Nanobody designs against a DUF2200 domain-containing protein from Cyclobacterium qasimii

Target sequence: MHQVIEWLTGYDEKQQQALIASKATFETFFQQATLNPNVHLIKGLICGYRVEEITNQLTQQVRWLNKLVDELAKGKKMEKIMRVN

Starting nanobody, numbered sequentially along the chain: QVQLVESGGGLVQAGGSLRLSCAASGFTSTNYNAAWYRQAPGKEREWVAAIGPLGINPKYADSVKGRFTISRDNAKNTVYLQMNSLKPEDTAVYYCYVISGNSYWGQGTQVTVSA

Computed backbone of the complex, before any changes:
Amino acid sequence: MHQVIEWLTGYDEKQQQALIASKATFETFFQQATLNPNVHLIKGLICGYRVEEITNQLTQQVRWLNKLVDELAKGKKMEKIMRVN
Amino acid sequence: QVQLVESGGGLVQAGGSLRLSCAASGFTSTNYNAAWYRQAPGKEREWVAAIGPLGINPKYADSVKGRFTISRDNAKNTVYLQMNSLKPEDTAVYYCYVISGNSYWGQGTQVTVSA
Repeated sequence: MHQVIEWLTGYDEKQQQALIASKATFETFFQQATLNPNVHLIKGLICGYRVEEITNQLTQQVRWLNKLVDELAKGKKMEKIMRVN
Repeated sequence: QVQLVESGGGLVQAGGSLRLSCAASGFTSTNYNAAWYRQAPGKEREWVAAIGPLGINPKYADSVKGRFTISRDNAKNTVYLQMNSLKPEDTAVYYCYVISGNSYWGQGTQVTVSA
């Protein structure tokens, strides 16, 4: 779990715990992040929507997180979850 | 509407330095993630450095850590890449990339590092 969040956001485990403890909003959480630039390679369905078609910024960021977590829960290998090139 | 314009590329000797700029226009805010990618001839495009909206904790590819620094000036809506200790392997077209709901790419600027 924390490895997926770190790949997406750049937060290490301690930073993730601090943001949860402070009850940061998703807006604050993503504003302070440095997103992995390869997020543009994240494609497919989550909750009935194709993530690559979302244009609202915060919605897109939350859906990226949900998509990667769903892939982990479904047993996708970590190297396939962490998009490269 | 939205434009990304890179500048600062050129020819430089190994060990030298260059500073790339990416002027962003047409955005309604500075709340976007930015990155630099590069593509060498015959190779896949690869990310080099990334920076978030607030500039906290920028990220780098292993091949450039300690040599390259990404930064941004939100008052000028401009993203920079300071490249030091350049190597011939750094020769590539460098692209500015911004994601803010949509993805945007610049035209690229050539960096050539001679031995």

All structures and binding outcomes here were computed, and would need experiments to confirm them.

The first design, N33D, ranked lower than the starting baseline. Asn33 in CDR1 had packed against the target's Leu35 and hydrogen-bonded to its backbone, whereas the variant had no reliable pose. Aspartate has nearly the same shape but is charged and lacks the amide hydrogen donor, which that backbone bond may have needed.

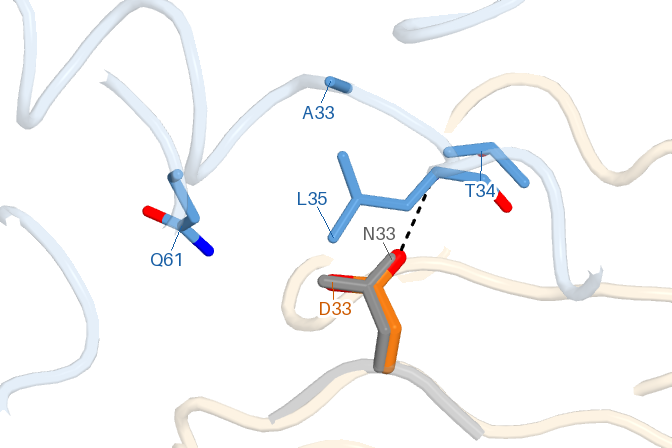
N33D beside target Ala33, Thr34, Leu35 and Gln61, with the old side chain in gray, the new one in orange and target residues in blue. These views use one predicted model apiece and draw its polar contacts as dashes; some don't hold up in repeat predictions, and the text doesn't count them.

A34R/N102G was predicted to bind worse. CDR1 position 34 made no consistent target contact as alanine or arginine. In CDR3, Asn102 had only grazed the target's Thr55, and glycine held no steady contact. The nearby hydrogen bond from binder Ser100 to target Gln57 also disappeared. Either edit could have unsettled the loops indirectly.

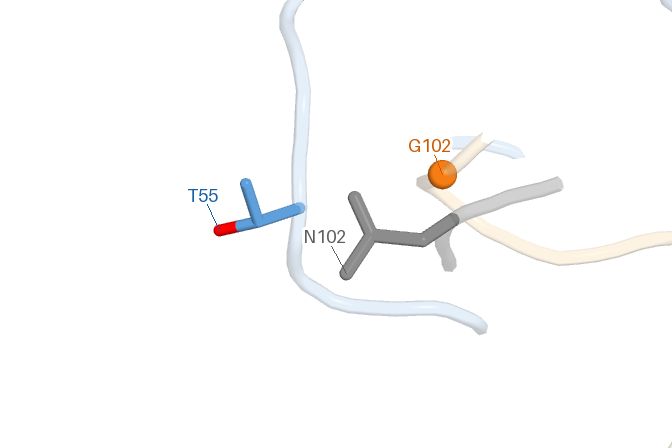
N102G near target Thr55.

With A35E/I56H, the design ranked far lower, and no pose could be trusted. Ala35 in CDR1 had sat against the target's Pro37, while Ile56 in CDR2 had packed on target Gln32 and formed a backbone hydrogen bond to Thr34. A long, charged glutamate seems a poor partner for the nonpolar proline ring, but its effect could not be separated from the histidine's.

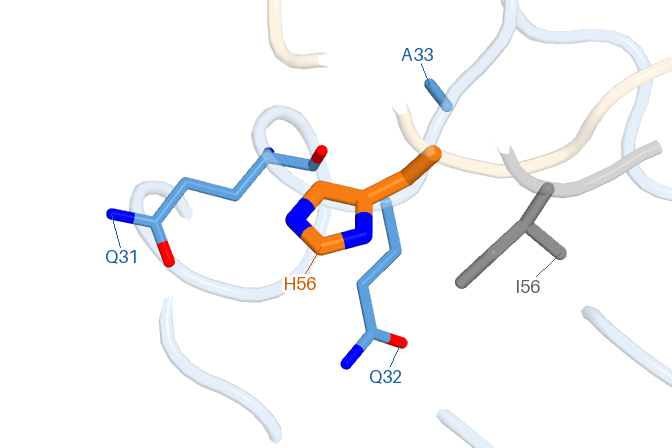
I56H with target Gln31, Gln32 and Ala33.

Y97L left the ranking about level, and the baseline was retained. Tyr97 in CDR3 had packed against the target's His40, and the shorter leucine only brushed His40 and Pro37. Binder Ile99 picked up packing on Pro37, while Ser100 lost its hydrogen bond to target Gln57. The aromatic ring appeared dispensable in this setting.

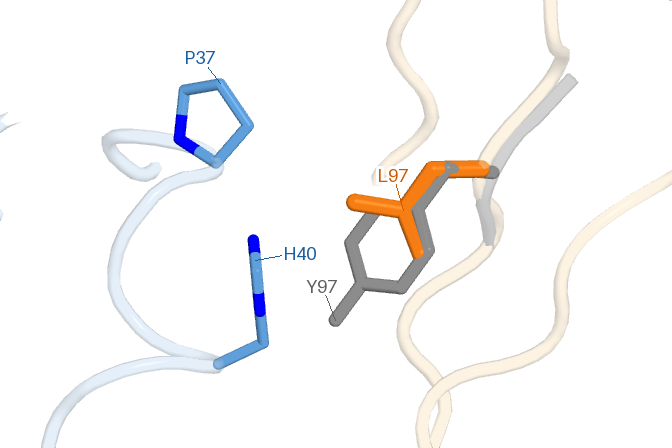
Y97L next to target Pro37 and His40.

G52R was predicted to bind far worse. Gly52 in CDR2 had lain in faint contact with Ala33 and Thr34 of a target loop, and with arginine there the model could not place the nanobody confidently. Glycine has no side chain, so its light contact may have marked a close approach with little room to spare.

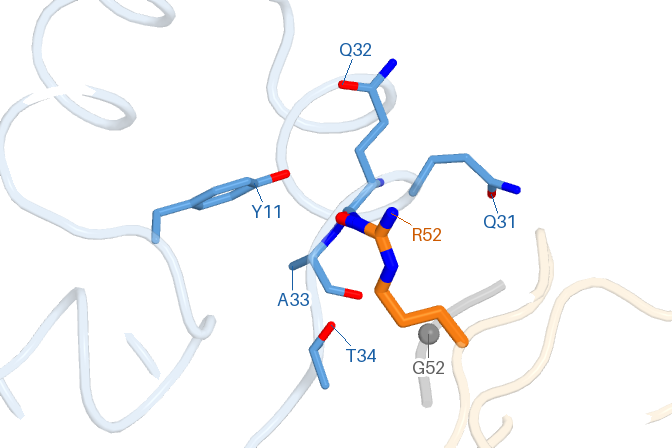
G52R among target Tyr11, Gln31, Gln32, Ala33 and Thr34.

The design carrying Y32I/L54D ranked far lower and had no dependable pose. Tyr32 in CDR1 had made only marginal contact with target Gln57, but Leu54 in CDR2 had rested on the target's helical Gln31 and Gln32. Aspartate offers less nonpolar surface for such packing, and removing the tyrosine could have reshaped CDR1. Neither edit was tested alone.

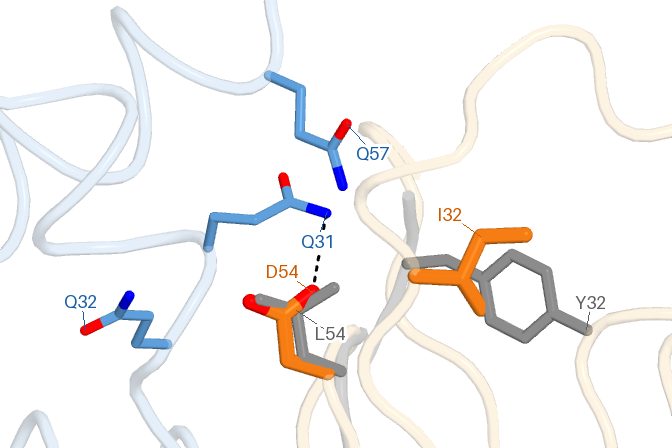
L54D and Y32I with target Gln31, Gln32 and Gln57.

K59L ranked higher and became the baseline. Lys59 in CDR2 had packed on the target's Gly10 and Thr34. Leucine kept the Thr34 contact, and binder Gly52 gained a backbone hydrogen bond to that same threonine. A compact, uncharged side chain may have let CDR2 settle more closely against the target loop.

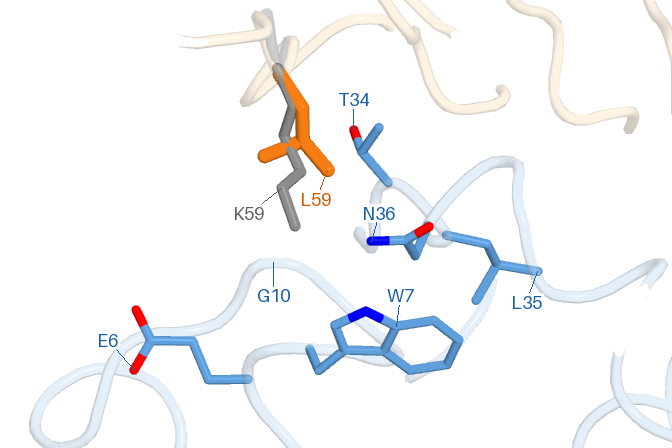
K59L with surrounding target residues, including Gly10, Thr34, Leu35 and Asn36.

Predicted binding was worse for L59K/S100D. The restored Lys59 packed on target Gly10 and Thr34 and hydrogen-bonded to the Gly10 backbone. In CDR3, Asp100 gave up serine's hydrogen bond to target Gln57 and only skimmed that residue and Thr55. Undoing K59L probably accounted for some of the drop despite the added bond, leaving the aspartate's share uncertain.

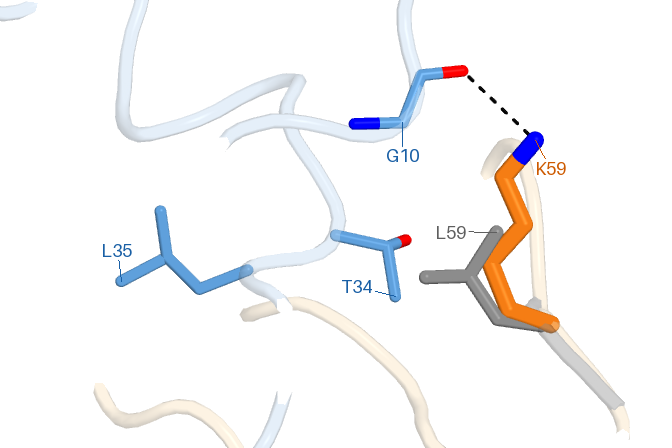
L59K facing target Gly10, Thr34 and Leu35.

N33L ranked far below the baseline. Asn33's packing and hydrogen bond at target Leu35 gave way to a complex with no convincing pose. Leucine is similar in size to asparagine, but its side chain cannot hydrogen-bond. Together with N33D, this suggested that the neutral amide mattered more than simply filling the space.

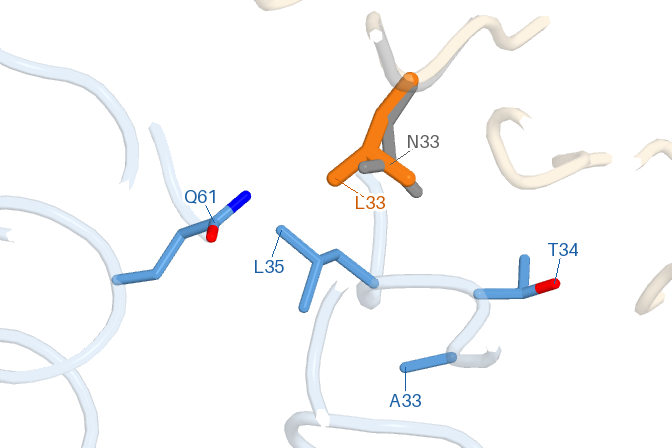
N33L overlaid on the baseline's pose, near target Ala33, Thr34, Leu35 and Gln61.

N33F/L59Y was also predicted to bind far worse, and its placement was unreliable. Phenylalanine removed the amide that had bonded to the target's Leu35 backbone, and tyrosine replaced the leucine lying on target Thr34. The other edits at binder position 33 made the phenylalanine a likely cause, though the tyrosine could have contributed.

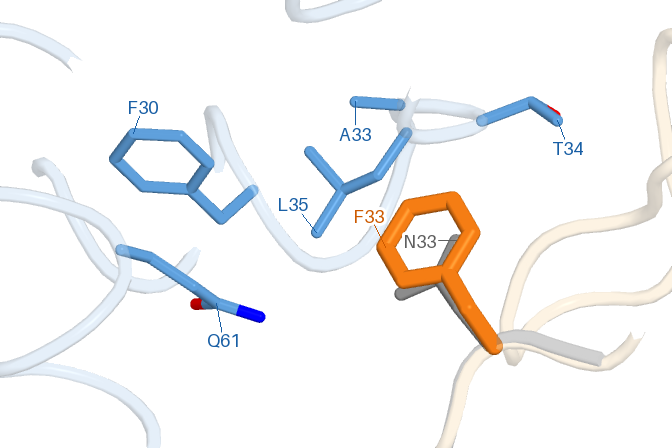
N33F superimposed on the baseline's pose, with target Phe30, Ala33, Thr34, Leu35 and Gln61.

G52S ranked lower. Serine kept glycine's backbone hydrogen bond to target Thr34 and added packing on Gln32 and Ala33, while binder Leu54 and Asn57 gained hydrogen bonds to the backbones of target Gln31 and Gln32, respectively. Elsewhere, binder Ala35 lost its packing on target Pro37, and framework Tyr37 lost its hydrogen bonds to target Asn38 and His40. Even this small side chain may have shifted the nanobody, adding CDR2 contacts at the expense of those around Pro37.

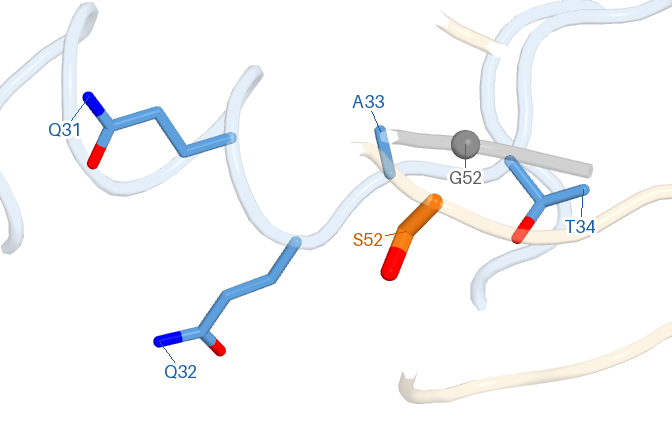
G52S alongside target Gln31, Gln32, Ala33 and Thr34.

For G52P/Y97T, the ranking was far lower and no credible pose emerged. Gly52 had bonded through its backbone to target Thr34, and Tyr97 had packed on target His40. Proline restricts the backbone and lacks its amide hydrogen, so it was the likelier culprit given the earlier tolerance of Y97L, but the edits were not separated.

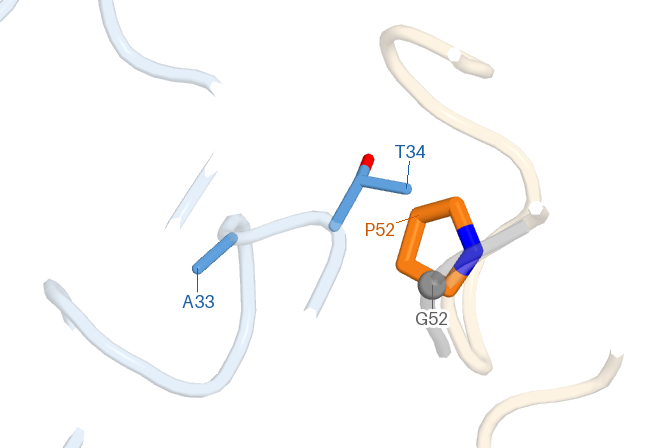
G52P beside target Ala33 and Thr34.

G52I on its own was predicted to bind far worse. The model found no confident arrangement to replace the one in which Gly52 bonded to target Thr34. Every replacement at this position had now ranked lower, and only the small serine had kept a pose, consistent with a tight space or a backbone shape that needs glycine.

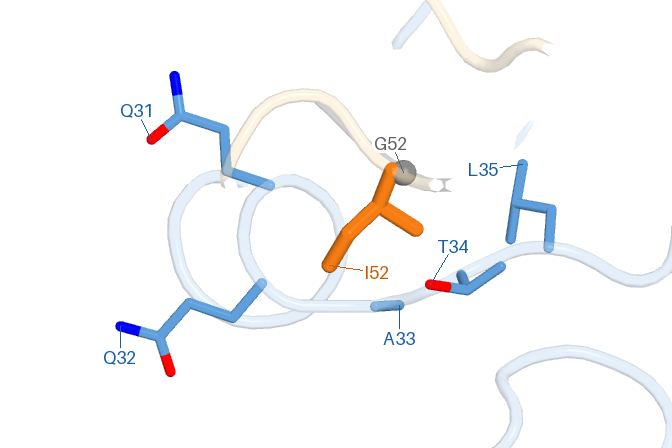
G52I laid onto the baseline's pose, with target residues Gln31 through Leu35.

Y97V ranked about the same as the baseline and was not carried forward. Valine made no lasting target contact, so tyrosine's packing on target His40 was lost. Binder Ile99 gained packing on target Pro37 and Val39, and binder Leu59 on target Gly10, which may have compensated.

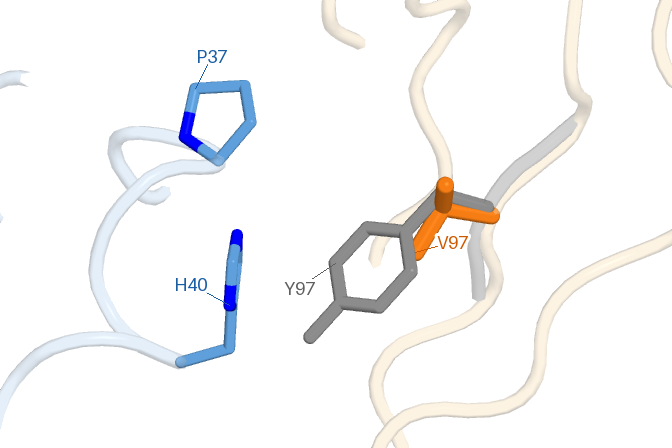
Y97V near target Pro37 and His40.

Y97M likewise made little difference to predicted binding, and tyrosine stayed. The flexible methionine packed on the target's Pro37 instead of His40. Leucine, valine and methionine had all been tolerated here, suggesting that the interface did not yet depend much on this side chain.

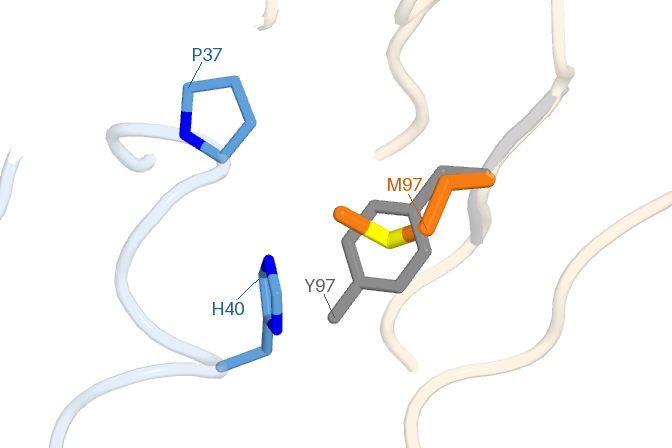
Y97M with target Pro37 and His40.

S103F was predicted to bind better and joined K59L in the baseline. Ser103 in CDR3 had scarcely reached the target's His40, whereas phenylalanine packed on both His40 and Trp64. Binder Tyr97 gained packing on target Pro37 and hydrogen bonds to its backbone and to His40, while binder Tyr37 lost its own His40 bond. The new ring probably filled unused space by the target's aromatic side chains and may have helped position Tyr97.

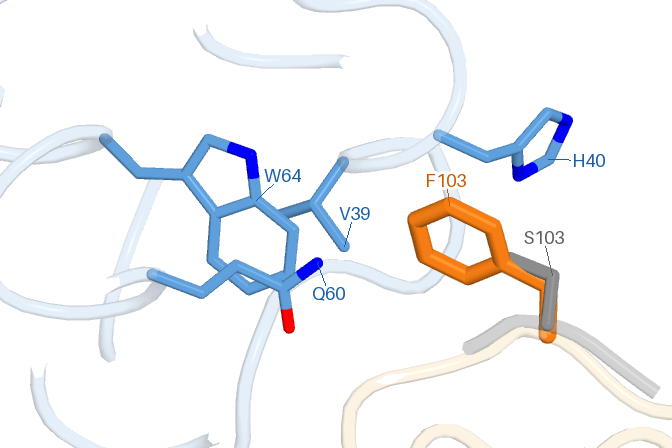
S103F among target Val39, His40, Gln60 and Trp64.

L54F/F103L ranked far lower. Phe54 packed on target Gln31 and Gln32, as leucine had. Leu103 still reached target His40 but lost the contact with Trp64. That loss fitted a preference for an aromatic ring at binder position 103, though the added bulk at position 54 may also have had a cost.

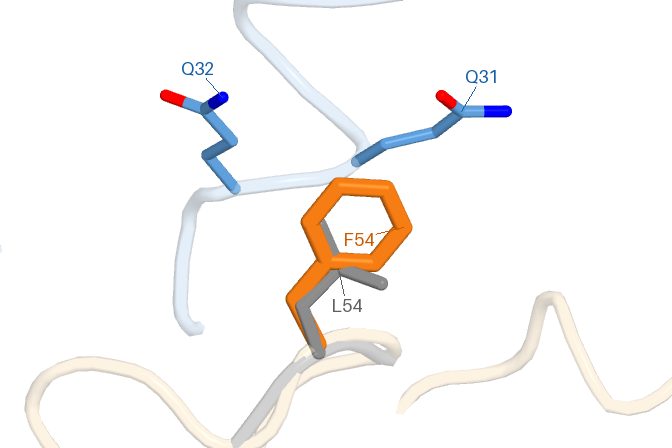
L54F against target Gln31 and Gln32.

The L54K/Y97L design was predicted to bind far worse. Lys54 preserved the packing on target Gln31 and Gln32, but Leu97 lost tyrosine's hydrogen bonds and only grazed target Pro37 and His40. Binder Tyr37 regained its His40 bond, and Phe103 added packing on target Val39. However, binder Ile99 came away from target Trp64, Ser100 lost its bond to target Gln57, and framework Arg45 lost a backbone bond to target Asn85. Y97L had been neutral earlier, so either Tyr97 mattered more alongside Phe103, or the lysine was costly, or both.

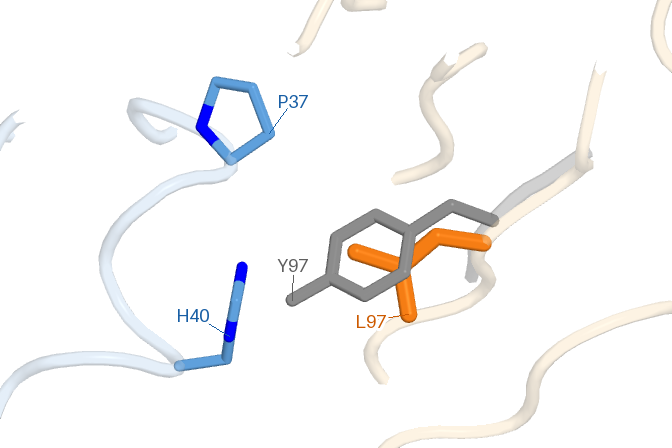
Y97L beside target Pro37 and His40.

A34S/S100Y ranked higher and was adopted as the baseline. Like alanine, Ser34 had no steady contact with the target. Tyr100 traded serine's hydrogen bond to target Gln57 for packing against it, and binder Asn31 added a hydrogen bond to Gln57 beyond its existing backbone one. A ring lying along the glutamine was a plausible source of the gain, but an indirect effect of Ser34 could not be excluded.

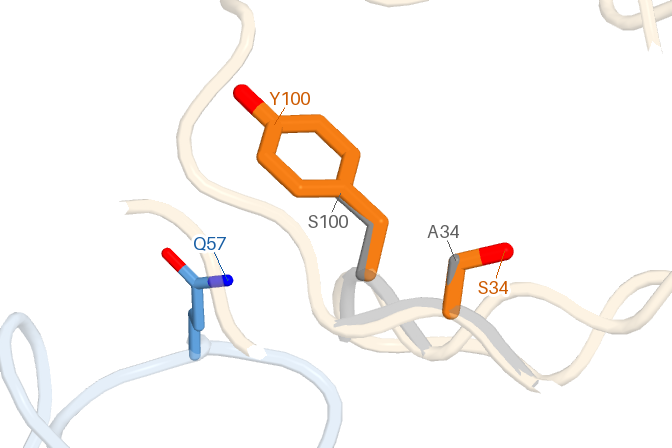
S100Y and A34S, shown with target Gln57.

The best design overall carried A34S/K59L/S100Y/S103F. It ranked far higher than the starting nanobody and had a confidently predicted interface.

Final sequence: QVQLVESGGGLVQAGGSLRLSCAASGFTSTNYNSAWYRQAPGKEREWVAAIGPLGINPLYADSVKGRFTISRDNAKNTVYLQMNSLKPEDTAVYYCYVIYGNFYWGQGTQVTVSA

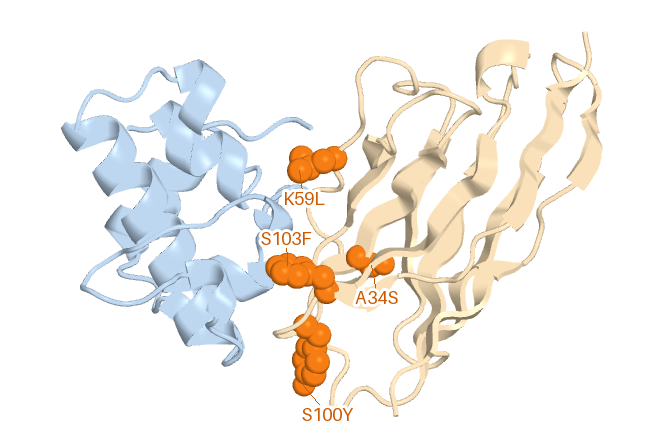
The whole final complex, with the target in pale blue, the binder in pale orange and the side chains that differ from the start as orange spheres.

The predictions favored a close fit to the target loop from Ala33 to Asn38. On the binder, this meant a neutral amide at Asn33 to bond with the target's Leu35 backbone, no side chain at Gly52, and leucine rather than lysine at position 59 against target Thr34. Binder Ala35, Tyr37, Trp47 and Ala50 surrounded target Pro37, while Pro53, Leu54 and Ile56 laid nonpolar surface over target Gln31 and Gln32, though none of these was tested alone.

In CDR3, the predictions favored aromatic side chains, most clearly Phe103 against target His40 and Trp64. Tyr97, replaceable at first, hydrogen-bonded to target Pro37 and His40 once Phe103 was present, and Tyr100 on target Gln57 was favored in combination with Ser34. The edits they most clearly argued against were replacements of Asn33 or Gly52. Every design that introduced a charged residue also ranked lower, as did every one that replaced Leu54, although most of those carried a second edit that could have shared the cost.